# A nanobody against an ArnR1-like winged helix domain

The binder covers a lysine-rich surface formed by two helices and neighbouring loops, with aromatic and acidic side chains among the positive charges. This surface belongs to an ArnR1-like winged helix-turn-helix domain-containing protein from Euryarchaeota.

Target sequence: MLNEIEIAVLISICHKTKMSKKVHIPKQYFLNRFKGRKRVYAEKALLSLIKKGYVIKHPTRGEMTYQLTDFGRKECMKFAGS

Starting nanobody: QVQLQESGGGLVQAGGSLRLSCTASGRTSSIYVMGWFRQAPGKEREFVATVSWKSGSTDYADSVKGRFTISRDNAKNTVYLQMNSLKPEDTAVYYCAALASIDDDDGLVSEYWGQGTQVTVSS

Co-folded model of the target and the binder:
């Protein structure tokens, strides 16, 4: 199950990738909205989302990027209709 | 490791019904959720239906609500997709999918996929 912070980070990823599995983005694109202590919690939530199979890492030449799995996209759809 | 095997696909006329089955084997106790995704030619794979392994809670894509029903048989490690009132737009390869932990640690979870079964709905 996903907690409130994990859901917020997942939604941020879904928004920045426009719900596409083909898009992979650097951490700052979806985490910069979380400031101060919220950023610390958001970083931990990102690791948890990866561990739980909703997000995968995609290394590039210059930096680590992140992309949705099929189950990650599906979870975002639960919140998009609200 | 989890292995998934689909069955039940085929050719059916619009308005008809099909029932898909998917049996899980291997480390089936590690499964969190199972369900179905589908992919039509030239399109991205899309969510159809899932059922939570622990709670039995179900989710459906809007396009199939009221027509498709997902169910499970925990004793057989099997999920079913009952597809009624089929439309040509439902034509796709249907994939069984599961989220399951990779090992017995409370560590990484991965997606596991079947080989897919073709569903073709003719008008």
């Amino acid at each position: 199950m996903l907690n409130e912070i994990e859901i917020a980070v997942l939604i941020s990823i879904c928004h920045k990738t426009k719900m596409s599995k083909k898009v992979h983005i650097p951490k700052q694109y979806f985490l910069n909205r979380f400031k101060g202590r919220k950023r610390v919690y958001a970083e931990k939530a990102l690791l948890s989302l990866i561990k739980k199979g909703y997000v995968i890492k995609h290394p590039t030449r210059g930096e680590m990027t992140y992309q949705l799995t099929d189950f990650g996209r599906k979870e975002c759809m639960k919140f998009a209709g609200s | 490791q989890v292995q998934l095997q689909e069955s039940g696909g085929g050719l059916v006329q619009a308005g008809g019904s099909l029932r898909l089955s998917c049996t899980a084997s291997g480390r089936t106790s590690s499964i969190y959720v199972m369900g179905w995704f589908r992919q039509a030619p030239g399109k991205e794979r899309e969510f159809v239906a899932t059922v939570s392994w622990k709670s039995g809670s179900t989710d459906y894509a809007d396009s199939v609500k009221g027509r498709f029903t997902i169910s499970r048989d925990n004793a057989k490690n099997t999920v079913y997709l009952q597809m009624n009132s089929l439309k040509p737009e439902d034509t796709a390869v249907y994939y069984c999918a599961a989220l399951a932990s990779i090992d017995d640690d409370d560590g990484l979870v991965s997606e596991y996929w079947g080989q897919g079964t073709q569903v073709t709905v003719s008008s």

Every structure, and every gain, loss or tie described here, is computed rather than measured. Numbering runs sequentially along each chain and follows no antibody scheme. Each round makes substitutions in the binder and is compared with the template, the best design so far.

## CDR3 and the helix faces

Round 1: what does p.Gly107Gln do in CDR3?

Result: it is predicted to be neutral, and the template stays. Gly107 only grazes target Lys51, and glutamine finds no lasting partner, so there seems little to gain or lose.

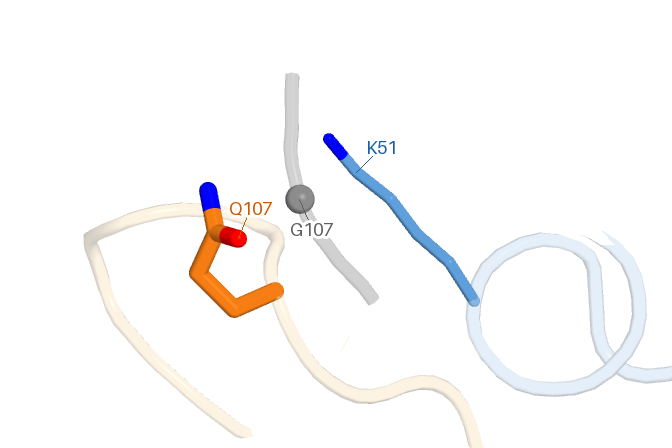
The p.Gly107Gln substitution beside target Lys51, with the old side chain gray, the new one orange and the target blue. In every panel, a dashed line is a polar contact in that particular model; a bond that most other predictions lack is treated as absent in the text.

Round 2: how does CDR3 take p.Asp106Thr + p.Val109Ala + p.Glu111Leu?

Result: predicted binding is weaker, and none is kept. In the template, Asp106 brushes target Lys51, while Val109 forms a backbone hydrogen bond with Lys51 and rests against Lys52 and Gly53. Glu111 hydrogen-bonds to the backbone of target Asp70 and Phe71, which leucine's side chain cannot do. That is a plausible cost, but the variant has no reliable placement and the substitutions cannot be separated.

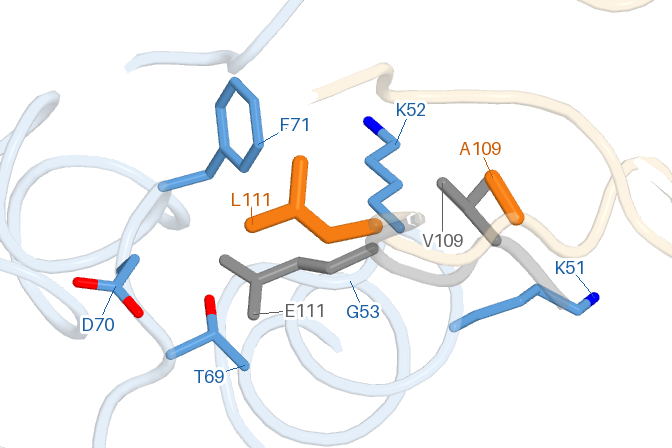
The p.Glu111Leu and p.Val109Ala substitutions, overlaid on the earlier pose, with target Lys51 to Gly53 and Thr69 to Phe71.

Round 3: what follows from p.Ala97Val, at the base of CDR3?

Result: it is predicted to destabilize the complex and is dropped. Ala97 lies against target Phe71. Valine's branched side chain may crowd that ring, although the variant's position is too uncertain to show a clash.

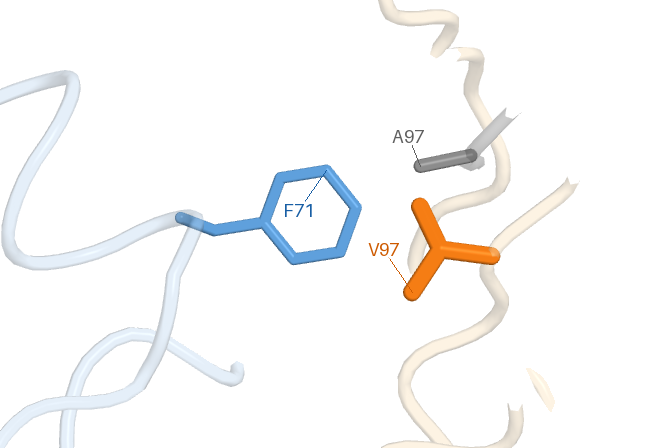
The p.Ala97Val substitution with target Phe71.

Round 4: how does p.Asp59Asn fare in CDR2?

Result: the variant is predicted to bind worse, so Asp59 stays. The aspartate forms salt bridges with target Lys74 and Lys78. Asparagine has nearly the same shape but no charge, and with it the binder has no dependable pose, which suggests that the charge matters.

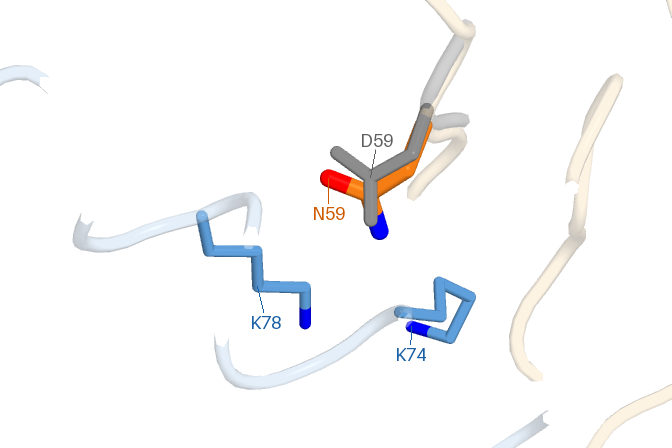
The p.Asp59Asn substitution with target Lys74 and Lys78.

## CDR1 and the far end of CDR3

Round 5: what is the effect of p.Tyr32Gln in CDR1?

Result: it is predicted to stabilize the complex and enters the template. Neither tyrosine nor glutamine holds a steady contact with the target. Elsewhere, binder Glu44 gains a hydrogen bond to target Ser20, while Leu99 and Val109 lose touch with target Gly53. The binder may sit slightly differently, but the contacts do not clearly explain the gain.

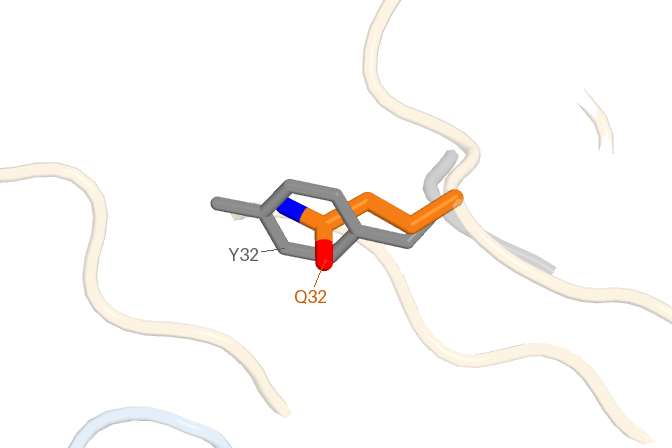
The p.Tyr32Gln substitution, with no target residue close enough to draw.

Round 6: what happens with p.Glu111Arg in CDR3?

Result: predicted binding is far weaker, and Glu111 stays. In this template, the glutamate hydrogen-bonds to target Thr69 and to the backbone of Asp70 and Phe71. With Asp70's negative charge close by, arginine might look attractive, yet it yields no convincing arrangement. Backbone NH groups need an acceptor, a role that arginine's side chain cannot fill.

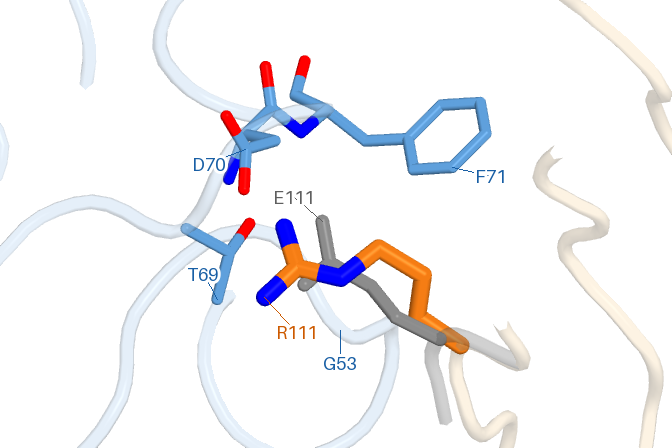
The p.Glu111Arg substitution, overlaid on the earlier pose, with target Gly53, Thr69, Asp70 and Phe71.

Round 7: what about p.Leu99Ile + p.Val109Thr + p.Glu111Arg?

Result: the set is predicted to be strongly deleterious and is discarded. Leu99 normally lies against target Tyr54 and Phe71, and Val109 against Lys52, but this variant cannot be placed reliably. Arg111 alone causes a large predicted loss, so we learn little about its companions.

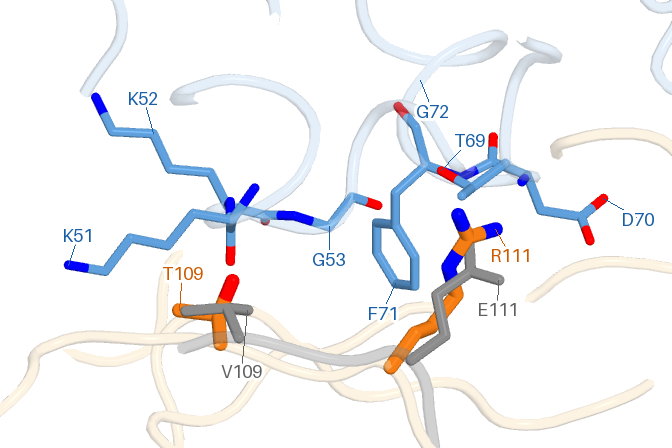
The p.Glu111Arg and p.Val109Thr substitutions, overlaid on the earlier pose, with target Lys51 to Gly53 and Thr69 to Gly72.

Round 8: what does p.Asp106Thr do by itself?

Result: predicted binding is about the same, and the template is unchanged. Aspartate and threonine both make a hydrogen bond involving the backbone with target Lys51, so the side chain's charge appears dispensable.

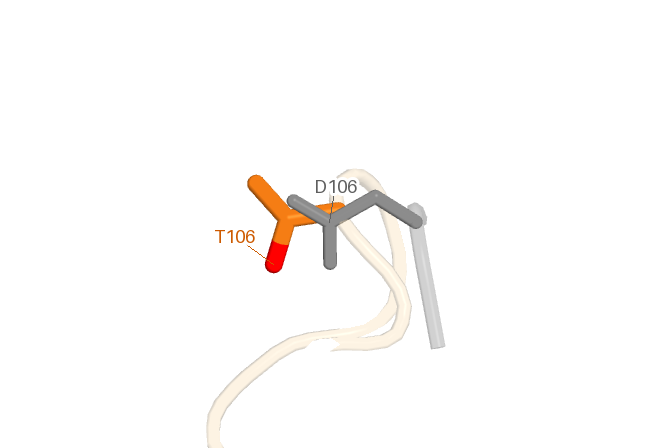
The p.Asp106Thr substitution, with no target residue near enough to show.

Round 9: how does p.Glu111Asp compare?

Result: this variant is predicted to bind far worse and is set aside. Aspartate keeps the charge but is one methylene shorter, and no trustworthy pose emerges. Glutamate's reach is probably needed to meet target Thr69 and the backbone of Asp70 and Phe71.

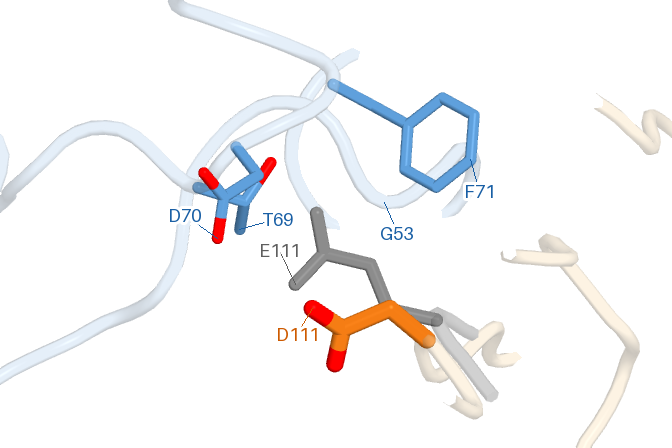
The p.Glu111Asp substitution with target Gly53, Thr69, Asp70 and Phe71.

## Around the target's aromatic rings and lysines

Round 10: what comes of p.Val33Glu in CDR1?

Result: it is predicted to be beneficial and joins the template. Valine simply rests on target Phe71. Glutamate preserves that contact and adds a salt bridge to Lys74, which apparently outweighs repulsion from nearby target Glu75.

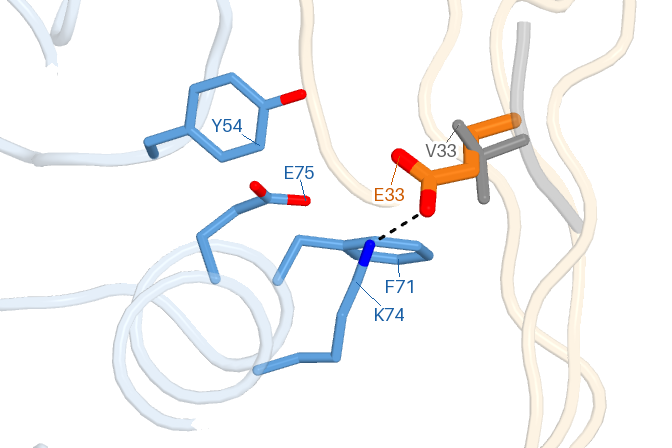
The p.Val33Glu substitution with target Tyr54, Phe71, Lys74 and Glu75.

Round 11: what does p.Leu99Asn bring to CDR3?

Result: weaker binding is predicted, so Leu99 remains. Leucine fits against target Gly53, Tyr54 and Phe71. Asparagine keeps only Phe71 of these and hydrogen-bonds to the backbone of Lys52, while binder Glu111 picks up a hydrogen bond to Thr69. The new polar contacts seem not to repay the lost hydrophobic packing.

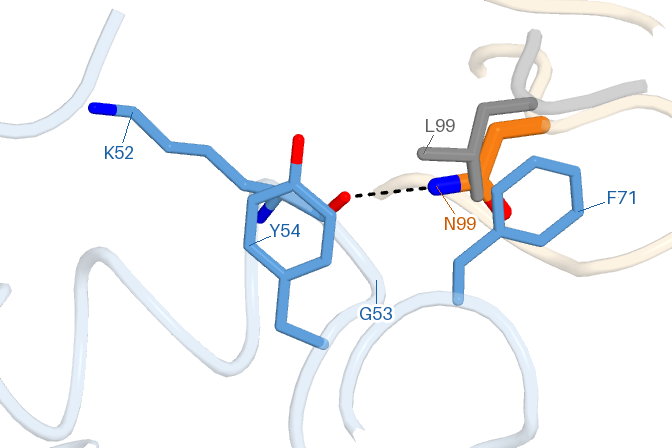
The p.Leu99Asn substitution with target Lys52, Gly53, Tyr54 and Phe71.

## CDR2 and CDR3

Round 12: how does p.Ser52Arg + p.Asp106Thr + p.Val109Gln fare?

Result: predicted binding is stronger, and all three are carried forward. Binder Ser52 has no steady partner, whereas arginine forms a salt bridge with target Glu75, despite the like charges of Lys74 and Lys78. Thr106 still only skims target Lys51, and Gln109 retains valine's contacts with Lys51 and Lys52. The new bridge is a candidate explanation, but this round does not isolate it.

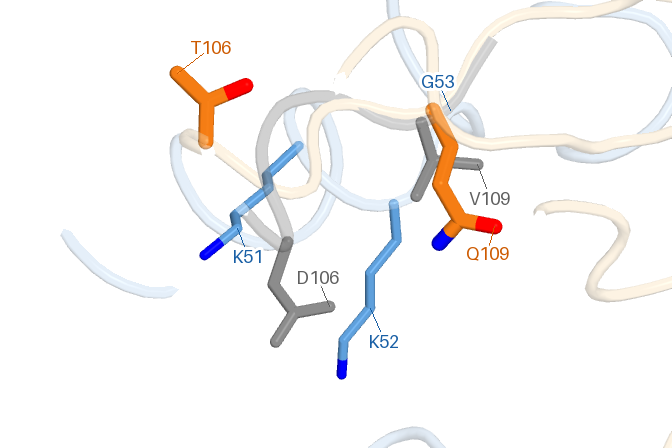
The p.Val109Gln and p.Asp106Thr substitutions with target Lys51, Lys52 and Gly53.

Round 13: what follows from p.Arg52Phe + p.Thr106Asp + p.Gln109Val?

Result: the combination is predicted to destabilize the complex and is not kept. Phenylalanine gives up the bridge to target Glu75 and touches Met1 instead, and binder Thr50 loses its hydrogen bond and packing with Lys74. Asp106 gains a backbone hydrogen bond to target Lys51, while Val109 matches glutamine's contacts. The lost contacts cluster in CDR2, making Phe52 the likeliest cause.

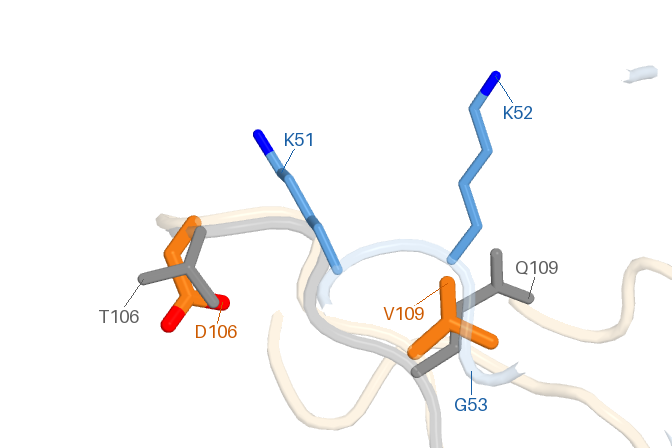
The p.Gln109Val and p.Thr106Asp substitutions with target Lys51, Lys52 and Gly53.

Round 14: what is the effect of p.Leu99Gln + p.Thr106Tyr + p.Glu111Met?

Result: the variant is predicted to bind much worse and is dropped. Its placement is uncertain. Thr106 is peripheral, but Leu99 covers target Tyr54 and Phe71, and methionine is a poor stand-in for the hydrogen-bonding Glu111. Either loss could contribute.

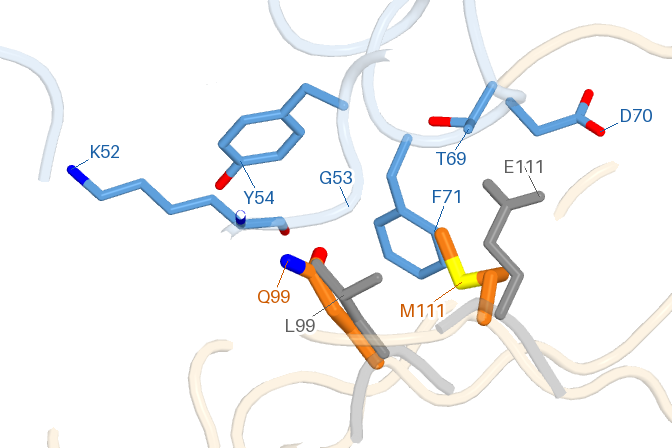
The p.Glu111Met and p.Leu99Gln substitutions, overlaid on the earlier pose, with target Lys52 to Tyr54 and Thr69 to Phe71.

Round 15: what does p.Gln109Val do alone?

Result: it is predicted to be neutral, and Gln109 stays. Both residues pair their backbone with that of target Lys51 and lean on Lys52. Since p.Asp106Thr also makes no predicted difference in an earlier template, Arg52 probably accounts for the gain in round 12.

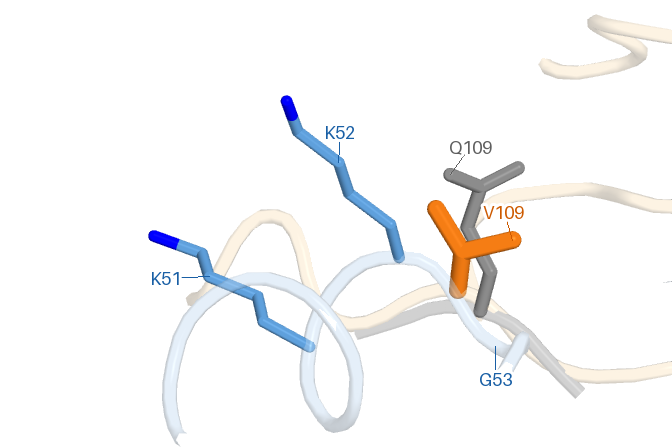
The p.Gln109Val substitution with target Lys51, Lys52 and Gly53.

## Across the three loops

Round 16: what happens with p.Glu33Arg?

Result: it is predicted to destabilize the complex severely, so Glu33 is retained. Arginine could in principle pair with target Glu75, but it forfeits the bridge to Lys74 and brings a bulky positive group toward that lysine. With no reliable pose, this explanation remains an inference.

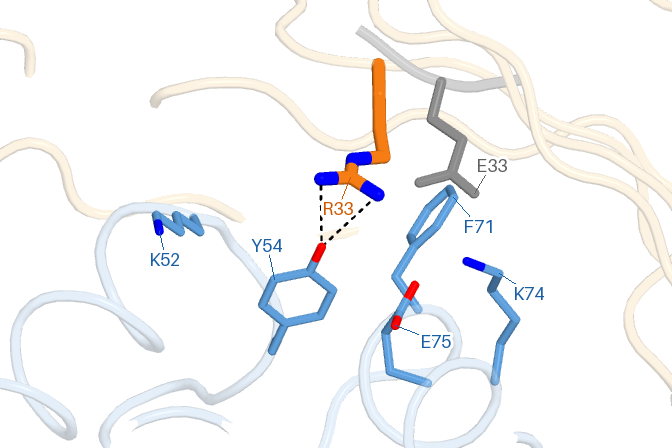
The p.Glu33Arg substitution with target Lys52, Tyr54, Phe71, Lys74 and Glu75.

Round 17: how about p.Asp59Ser + p.Leu99Glu + p.Gln109Gly?

Result: far weaker binding is predicted, and the template stands. Serine cannot supply Asp59's salt bridges to target Lys74 and Lys78, glutamate puts a charge where leucine meets aromatic rings, and glycine may loosen the backbone paired with Lys51. The variant has no well-defined position, and the costs cannot be apportioned.

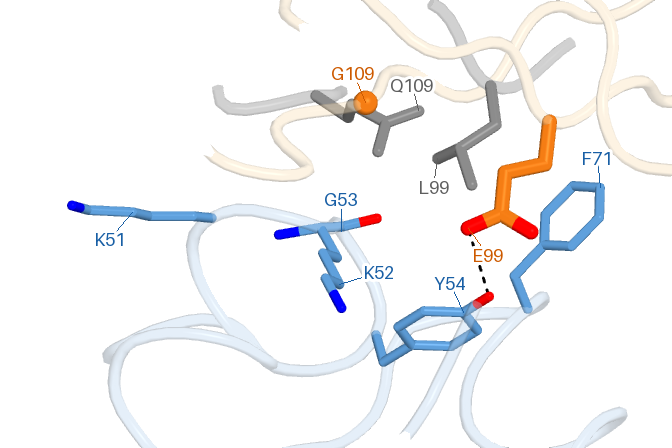
The p.Leu99Glu and p.Gln109Gly substitutions with target Lys51 to Tyr54 and Phe71.

Round 18: what comes of p.Ala98Leu + p.Gly107Ile + p.Leu108Asp?

Result: the set is predicted to be highly deleterious and is discarded. In the template, Ala98 lightly touches target Phe71, Gly107 skims Lys51 and Leu108 lies against that lysine. Added bulk or the loss of leucine's packing might disturb CDR3, but no dependable pose shows which.

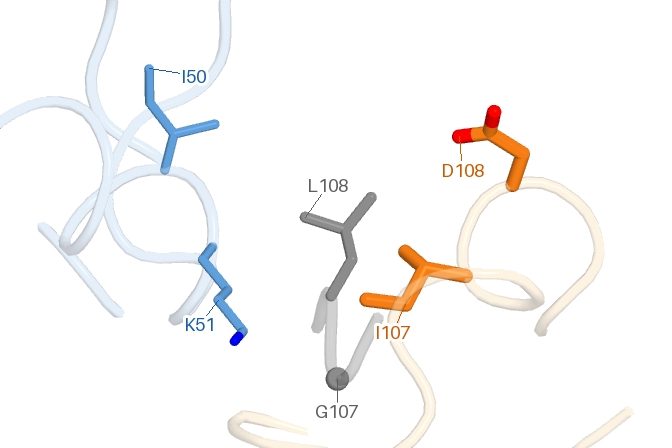
The p.Gly107Ile and p.Leu108Asp substitutions, overlaid on the earlier pose, with target Ile50 and Lys51.

## What the target asks of a binder

The best design is the template from round 12, carrying p.Tyr32Gln + p.Val33Glu + p.Ser52Arg + p.Asp106Thr + p.Val109Gln. It is predicted to bind far better than the starting nanobody, with moderate confidence in the modelled interface.

Final sequence: QVQLQESGGGLVQAGGSLRLSCTASGRTSSIQEMGWFRQAPGKEREFVATVRWKSGSTDYADSVKGRFTISRDNAKNTVYLQMNSLKPEDTAVYYCAALASIDDDTGLQSEYWGQGTQVTVSS

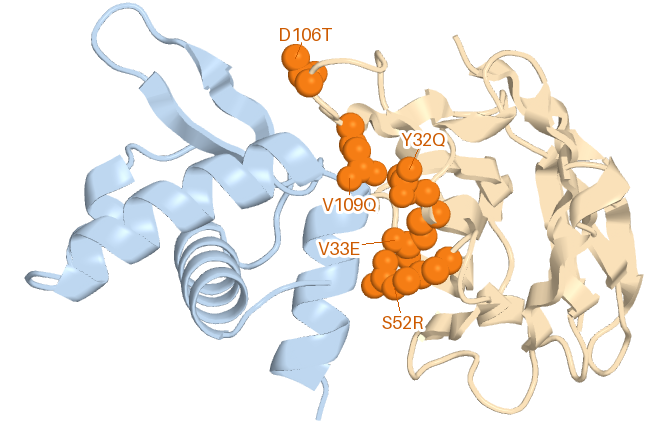
The whole final complex, with the target pale blue, the binder pale orange and side chains that differ from the start as orange spheres.

The predictions favor hydrophobic cover for target Phe71, from a small Ala97 and from Leu99, which also reaches Tyr54. They favor glutamate specifically at binder position 111, hydrogen-bonding to target Thr69 and the backbone of Asp70 and Phe71. Charges do best when matched locally: Glu33 to target Lys74, Asp59 to Lys74 and Lys78, and probably Arg52 to Glu75. Gln32 is favored for unclear reasons.

Position 109 takes valine or glutamine, both preserving the backbone bond to target Lys51, and positions 106 and 107 tolerate the single substitutions tried. Framework residues Phe37, Glu44, Arg45, Phe47 and Trp113 also contact the target but remain untested.

The predictions argue against shortening or replacing Glu111, neutralizing Asp59, reversing the charge at 33, enlarging Ala97 or making position 99 polar.